Substitution series of a minibinder against an Actinomycetes MFS transporter

Target, an MFS transporter from Actinomycetes (possibly a single domain of it): MWLTVLLASLAGIMGANAVPHFVKGMVGEQFPNVWGNSALRNAVAGTLGLALAAMIGYWADFGAHTLAGIAGASVGALAMAVFHGLRGAYRLNTALGLPNPL

Starting design, a minibinder of 91 residues: NLLAEVIALAKKLIALIKELIENDKEQEALERELDALIENDPENKGRRAELEAQIAATIDEGLDIFLAIVDTASNLFTTTIEYIEEERKKQ

The predicted pose of the binder on its target:
């Protein structure tokens, strides 16, 4: 059970984190990214993040512990949404000495 | 030395994830054994209760490992940021 919770939570974190990178990149806008802030780098990072989230979600085996998996993924996604709502990407780039978008 | 701490925390995290994988395998094996018992057979009542108790104990152990993973991951994150900040000050 707790392995499903761990993996589902990581899938939720990865998937929710990928969303702003994917969206900003796809519309040609910059967003804070440790690999570079350009729209193209964000679009690639977002796509890779979504793919990895799907693979981790597959490994979580939601069929074995469906409610535990949904709860885990929901908590993980919420934590990442709060992080971004508090400008977490901007704060992280600043903490690492990396530039933020203009 | 912060780099040595980062490496030690990463190794600990890997070991804890391996423990959680083994805990998950144990729970699944017990659940399969419980599911194989004939539901309404009075001869299975004692074994069913024993398996249910073992599954509950396995879930409790899994929670302890899960909480240790969360704690170790949090320490790894903060220690990694401290290491990066200290390396940046050398420039």
């Amino acid at each position: 059970m707790w392995l499903t919770v761990l993996l589902a939570s990581l899938a939720g974190i990865m998937g929710a984190n990928a969303v702003p990178h994917f969206v900003k990149g796809m519309v040609g806008e910059q967003f804070p990214n440790v690999w570079g802030n350009s729209a193209l780098r964000n679009a690639v990072a977002g796509t890779l993040g979504l793919a990895l989230a799907a693979m981790i979600g597959y490994w979580a085996d939601f069929g074995a512990h469906t409610l535990a998996g949904i709860a885990g993924a929901s908590v993980g996604a919420l934590a990442m949404a709060v992080f971004h709502g508090l400008r977490g990407a901007y704060r992280l780039n600043t903490a690492l000495g990396l530039p933020n978008p203009l | 030395n912060l780099l040595a701490e980062v490496i030690a925390l990463a190794k600990k995290l890997i070991a804890l994830i391996k423990e959680l994988i083994e805990n998950d395998k144990e729970q699944e094996a017990l659940e399969r054994e419980l599911d194989a018992l004939i539901e309404n057979d009075p001869e299975n009542k004692g074994r069913r209760a024993e398996l249910e108790a073992q599954i509950a104990a396995t879930i409790d152990e899994g929670l302890d490992i899960f909480l240790a993973i969360v704690d170790t991951a949090s320490n790894l994150f903060t220690t990694t940021i401290e290491y990066i900040e200290e390396e940046r000050k050398k420039q």

The site comprised two largely hydrophobic patches on the target. One held Met1 and the helical residues Trp2, Leu3, Val5 and Leu6, with His65 in a nearby loop. The other held the helical residues Leu92, Ala95 and Leu96, followed by the loop residue Gly97.

All structures and all differences in binding came from computation, and none from experiment. Each variant was made from the best design so far, the incumbent, and compared with it. Substitutions always refer to the binder.

Variant 1. The substitution p.Leu63Phe altered a helix 2 leucine that lay against target Trp2. It was predicted to be harmful, and Leu63 was retained. The phenylalanine still met Trp2, so its larger, rigid ring may simply have fitted less well beside the indole.

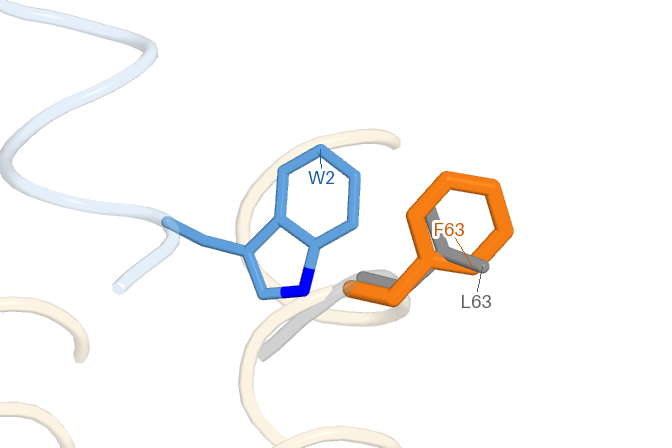
Binder p.Leu63Phe beside target Trp2, with the old side chain in gray, the new one in orange and the target in blue. In every panel, a dashed line is a polar contact in that particular model; a bond that most other predictions lack is treated as absent in the text.

Variant 2. In p.Ile59Val, the original helix 2 residue formed a hydrogen bond to target Trp2 through its backbone. The score was essentially unchanged, and the starting design remained the incumbent. Valine preserved the bond, as expected for a main-chain interaction, although elsewhere binder Arg88 lost its contact with target Gly97.

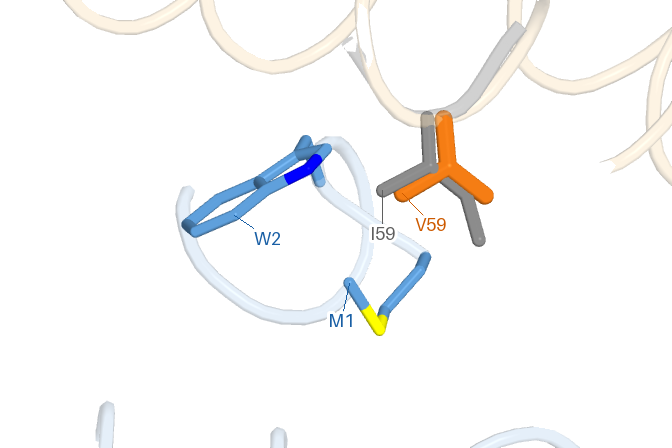
Binder p.Ile59Val with target Met1 and Trp2.

Variant 3. Two substitutions were combined, p.Leu20Asn and p.Ile81Val. Leu20 in helix 1 nestled among target Trp2, Leu3 and Leu6, whereas Ile81 in helix 2 only grazed target Leu92 and Leu96. The predicted loss was large, and neither was kept. No reliable binding mode emerged. A polar amide in the middle of a hydrophobic cluster was the likelier cause, but the two changes were not separated.

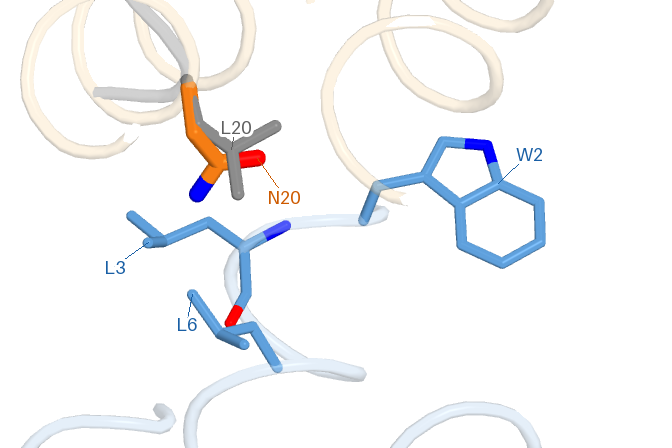
Binder p.Leu20Asn, superimposed on the incumbent's pose, with target Trp2, Leu3 and Leu6.

Variant 4. With p.Gly62Leu, a side chain was added in helix 2 where glycine had made marginal contact with target Trp2. The variant was far inferior by the score and was discarded. It could not be placed on the target with confidence. Glycine probably left room for the target's tryptophan that a leucine would have occupied.

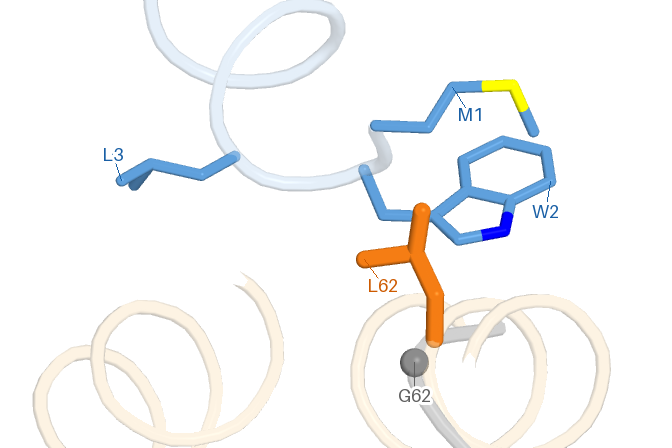
Binder p.Gly62Leu, overlaid on the incumbent's pose, with target Met1, Trp2 and Leu3.

Variant 5. The substitution p.Gln27Glu replaced a helix 1 glutamine that was hydrogen-bonded to the backbone of target Met1. It was predicted to be helpful, and this variant became the incumbent. Glu27 kept the bond and also packed against Met1. A carboxylate is a strong hydrogen-bond acceptor, and its charge may have suited the amino terminus of the target chain as modelled.

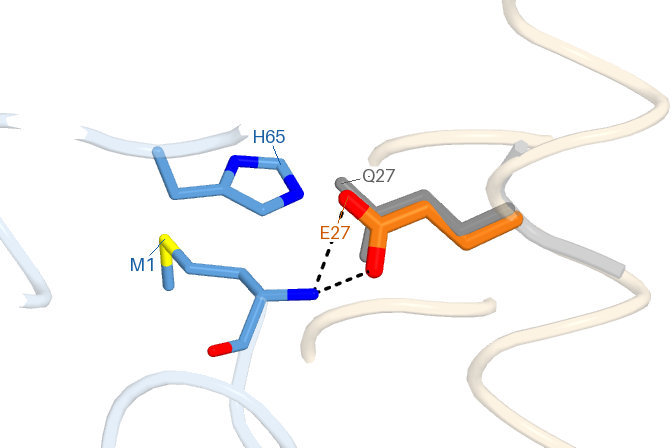
Binder p.Gln27Glu with target Met1 and His65.

Variant 6. Here p.Asp24Phe was paired with p.Phe66Leu. In the incumbent, Asp24 of helix 1 rested against target Leu3, and Phe66 of helix 2 spanned target Trp2, Val5 and Leu6. The pair was predicted to be very harmful and was dropped. The complex was too uncertain for contacts to be assigned. Added bulk at position 24, reduced hydrophobic coverage at position 66, or both could have been responsible.

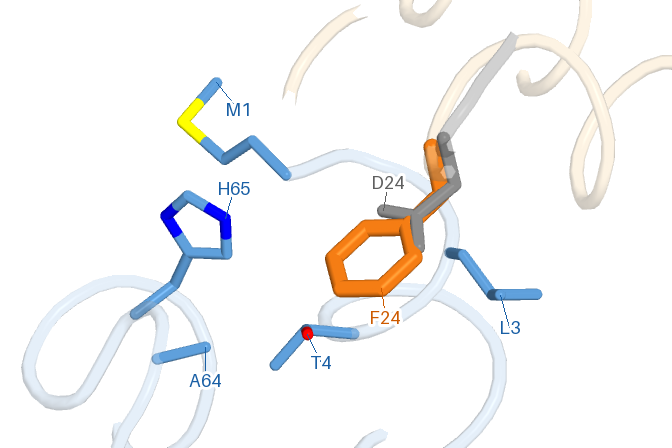
Binder p.Asp24Phe, superimposed on the incumbent's pose, with target residues including Met1, Leu3 and His65.

Variant 7. The single substitution p.Asp24Trp changed the same aspartate adjoining target Leu3. A large predicted loss followed, so Asp24 stayed. Again no dependable pose was obtained. A large aromatic residue here was damaging even with binder Phe66 intact, which suggested that this position near the target's amino terminus called for a small or polar side chain.

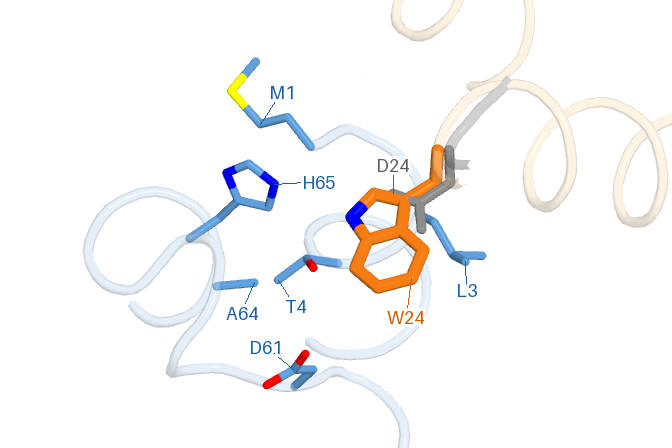
Binder p.Asp24Trp, overlaid on the incumbent's pose, with target residues including Met1, Leu3, Thr4 and His65.

Variant 8. Two glutamates were converted to amides by p.Glu33Gln and p.Glu85Gln. Glu33 in helix 1 had no persistent contact with the target, and Glu85 in helix 2 merely brushed target Ala95. The variant was superior by the score, and both substitutions were carried forward. Gln33 remained outside the interface, while Gln85 formed a hydrogen bond to the Ala95 backbone. Unlike a carboxylate, an amide can donate to a carbonyl exposed near the end of a helix. This offered a plausible explanation, although the pair alone could not assign the credit.

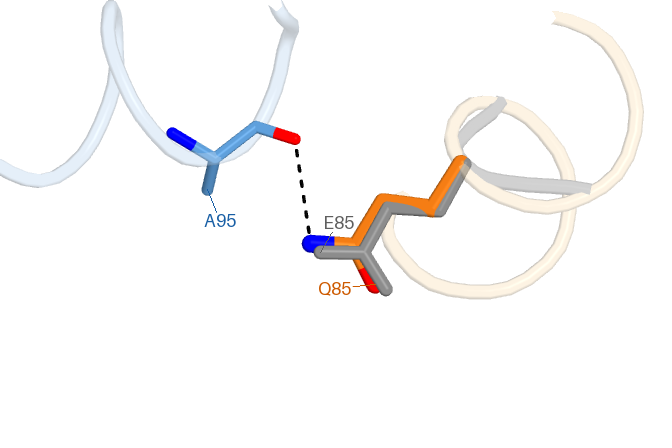
Binder p.Glu85Gln with target Ala95.

Variant 9. This variant carried p.Ala4Pro and p.Gln85Glu. Ala4, early in helix 1, did not engage the target consistently, whereas Gln85 was bonded to the backbone of target Ala95. The result was a predicted loss, and the incumbent stood. Pro4 made no stable contact, and Glu85 gave up the hydrogen bond, scarcely reaching Ala95. The missing bond may have mattered, as may proline's tendency to disturb a helix.

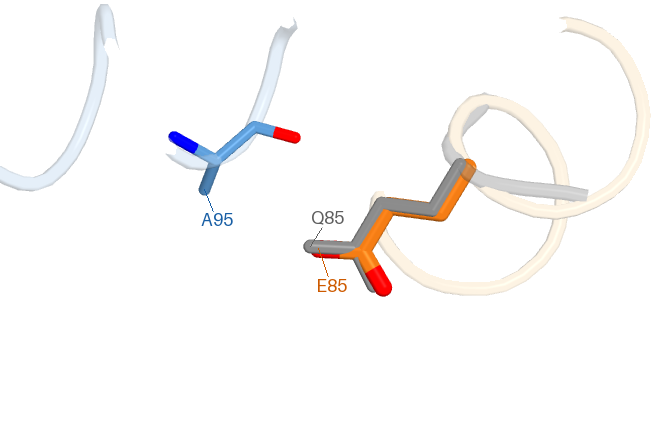
Binder p.Gln85Glu with target Ala95.

Variant 10. The substitutions p.Glu27Leu and p.Phe77Asn were made together. Glu27 had both hydrogen-bonded to and packed against target Met1, and Phe77 in helix 2 had lightly touched target Leu92. By the score the variant was far inferior, and it was not retained. Its position on the target was unresolved. Leucine could not supply the side-chain hydrogen bond, and losing the phenylalanine may have loosened the binder's own packing, but neither effect was isolated.

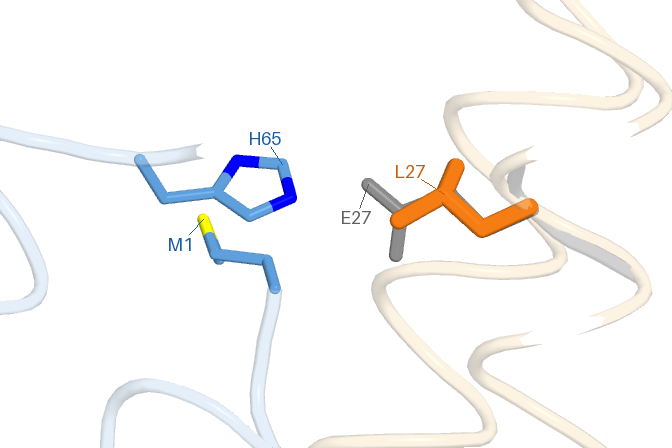
Binder p.Glu27Leu, superimposed on the incumbent's pose, with target Met1 and His65.

Variant 11. In p.Ala10Leu, a helix 1 alanine with no lasting target contact was enlarged. The substitution was predicted to be harmless but offered no advantage, and it was not adopted. Leu10 likewise stayed clear of the interface, which probably explained the tolerance.

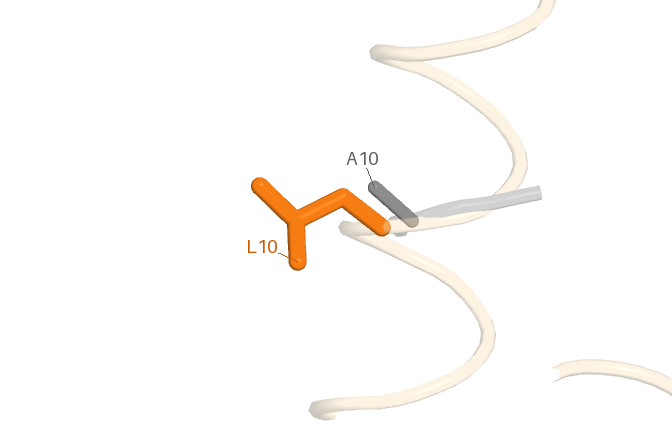
Binder p.Ala10Leu, with no target residue near enough to be shown.

Variant 12. The substitution p.Leu63Gln put a polar residue in place of the leucine flanking target Trp2. The predicted effect was neutral, and Leu63 remained. Glutamine still lay against Trp2, presumably through its methylene groups. Taken with variant 1, this suggested that shape and flexibility mattered more here than hydrophobicity.

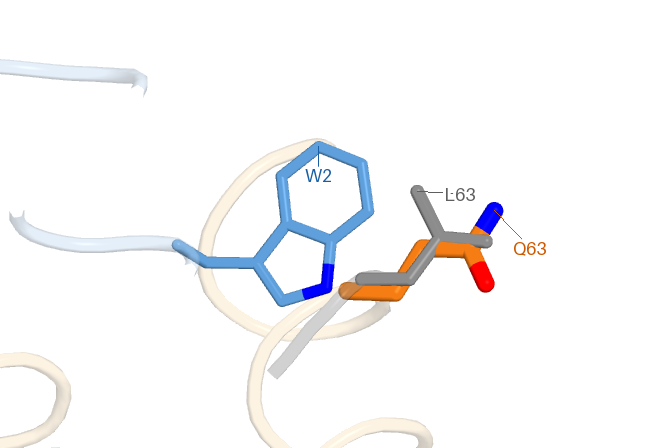
Binder p.Leu63Gln with target Trp2.

Variant 13. With p.Ile84Glu, a charge was introduced in helix 2 where isoleucine had rested on target Leu96. It was predicted to be very harmful and was rejected. Glu84 still contacted Leu96, but the neighbouring binder Gln85 lost its hydrogen bond to target Ala95. A carboxylate is costly to desolvate against a leucine, and it may have unsettled this whole end of the interface.

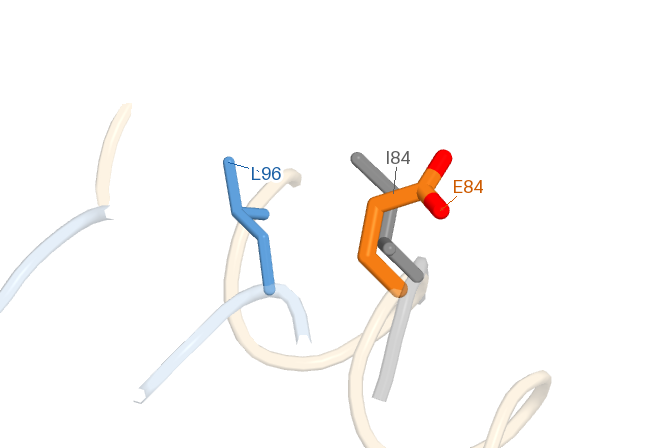
Binder p.Ile84Glu with target Leu96.

Variant 14. Two β-branched residues entered helix 2 through p.Leu63Val and p.Phe66Ile. Leu63 had contacted target Trp2, and Phe66 had covered target Trp2, Val5 and Leu6. The combination gave a large predicted loss and was set aside. Both new residues touched Trp2, but Ile66 no longer reached Val5 or Leu6. That shorter reach was a likely cause, though a contribution from valine, which is small and favors helices less than leucine, could not be excluded.

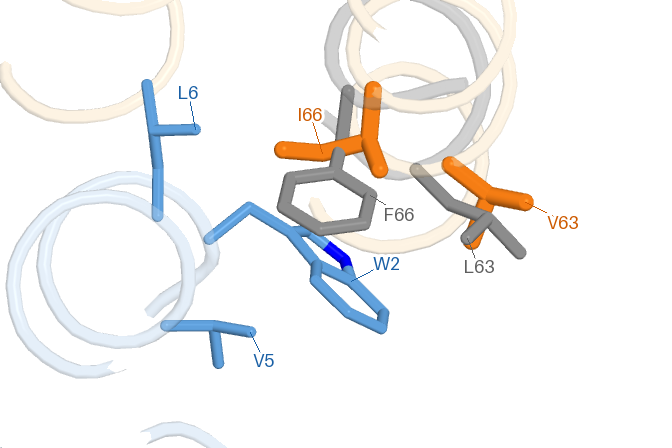
Binder p.Phe66Ile and p.Leu63Val with target Trp2, Val5 and Leu6.

Variant 15. The substitution p.Glu27Gln restored the starting residue where glutamate had bonded to and packed against target Met1. This variant was inferior by the score, so Glu27 was kept. Glutamine maintained the hydrogen bond but lost the packing. The result mirrored variant 5 and supported a preference for the carboxylate.

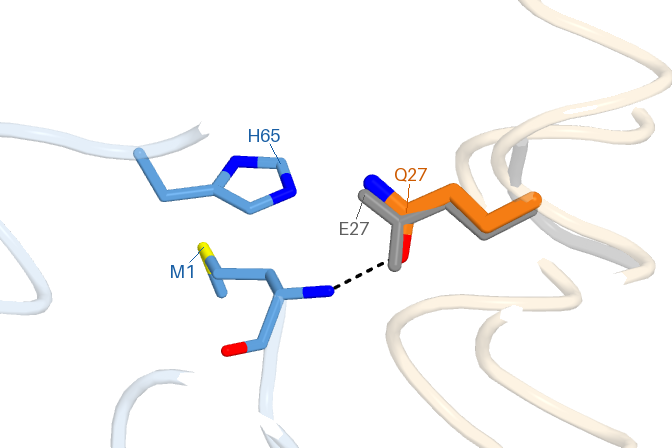
Binder p.Glu27Gln with target Met1 and His65.

Variant 16. In p.Ile21Val, a helix 1 isoleucine lying against target Leu3 was shortened by one carbon. Neither a gain nor a loss was predicted, and the incumbent was unchanged. Valine still reached Leu3, so the extra carbon apparently contributed little.

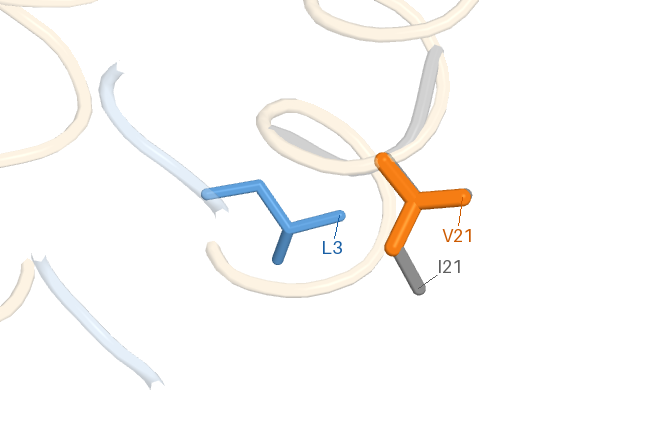
Binder p.Ile21Val with target Leu3.

Variant 17. The substitution p.Ile59Val recurred, now in the current incumbent, where the Ile59 backbone was still hydrogen-bonded to target Trp2. It was predicted to be harmless, without benefit, and was not carried forward. The bond persisted with valine, consistent with an interaction that depended little on the side chain.

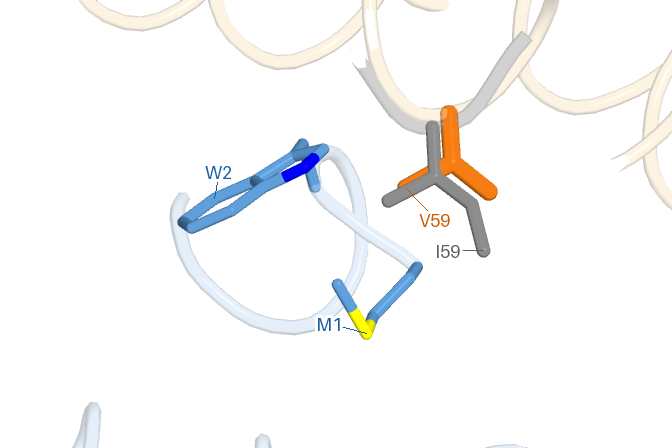
Binder p.Ile59Val beside target Met1 and Trp2.

Variant 18. Here p.Gln85Glu was made alone, replacing the amide bonded to the backbone of target Ala95. It produced a predicted loss, and Gln85 was retained. Glu85 made only glancing contact with Ala95. Because binder Gln33 was still present, this comparison isolated position 85 and pointed to its hydrogen-bond donor as the probable source of the gain in variant 8.

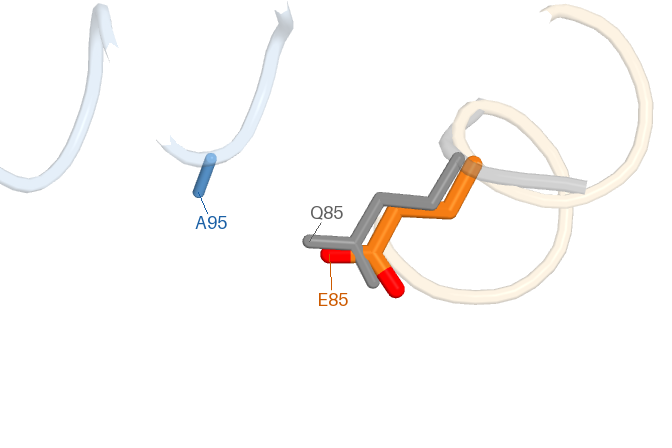
Binder p.Gln85Glu beside target Ala95.

Variant 19. Two aromatic residues were placed in helix 1 by p.Ile21Trp and p.Glu27Tyr. Ile21 had lain against target Leu3, and Glu27 had engaged target Met1 by hydrogen bonding and packing. The variant was far inferior by the score and was discarded. No credible arrangement of the complex was found. Either ring could have crowded the start of the target helix, and the carboxylate was also lost, so the cause remained ambiguous.

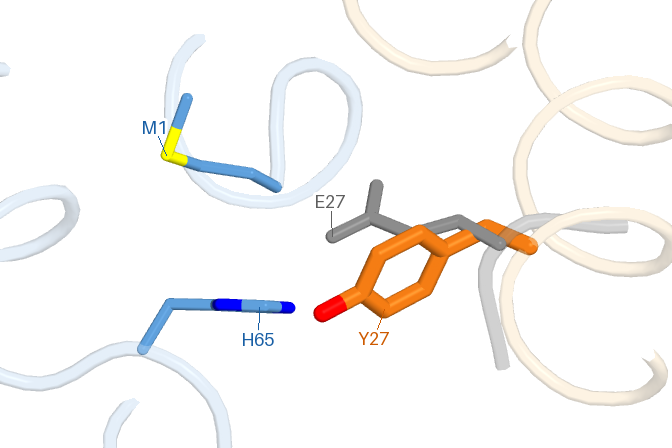
Binder p.Glu27Tyr, overlaid on the incumbent's pose, with target Met1 and His65.

The best design overall was variant 8, which differed from the start by p.Gln27Glu, p.Glu33Gln and p.Glu85Gln. It was far superior to the starting design by the score, and its interface was predicted with confidence.

Final design: NLLAEVIALAKKLIALIKELIENDKEEEALERQLDALIENDPENKGRRAELEAQIAATIDEGLDIFLAIVDTASNLFTTTIEYIQEERKKQ

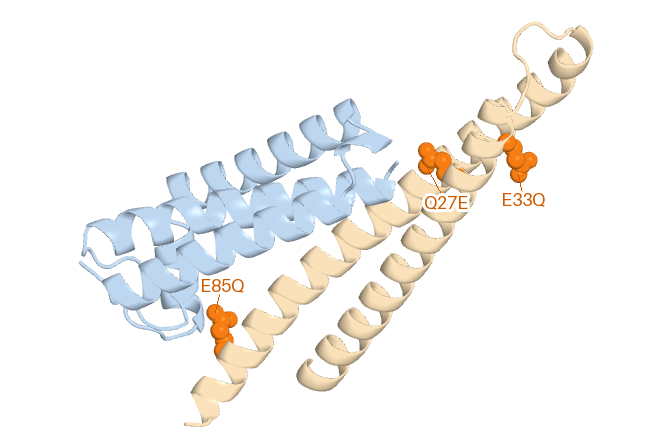
The whole final complex, with the target in pale blue, the binder in pale orange and the side chains that differ from the start as orange spheres.

Taken together, the predictions favored a binder that met the target's hydrophobic patches with well-fitted nonpolar side chains and bonded to the exposed backbone beside them. At target Trp2, Leu3, Val5 and Leu6, binder Leu20 and Phe66 made the broadest contacts, supported by Ile21, Leu63 and Ile69 and by the backbone of Ile59. An aliphatic residue at 20 and an aromatic ring at 66 appeared preferable, although each was changed only in combination. Valine was tolerated at 21 and 59, and glutamine at 63, while glycine was strongly favored over leucine at 62. Around target Met1, the preferred binder residues were the acidic Asp24 and Glu27, both hydrogen-bonded to its backbone in the final model. That preference might not transfer if the chain begins differently in the full protein.

At the second patch, the predictions favored hydrophobic binder Ile84 against target Leu96 and a hydrogen-bond donor, binder Gln85, facing the backbone of target Ala95. Binder Arg88, which was never varied, bonded to the backbone of target Leu96 and Gly97 in the final model. The predictions argued against aromatic bulk at binder positions 24 and 63, a large side chain at 62, and negative charge at 84 or 85.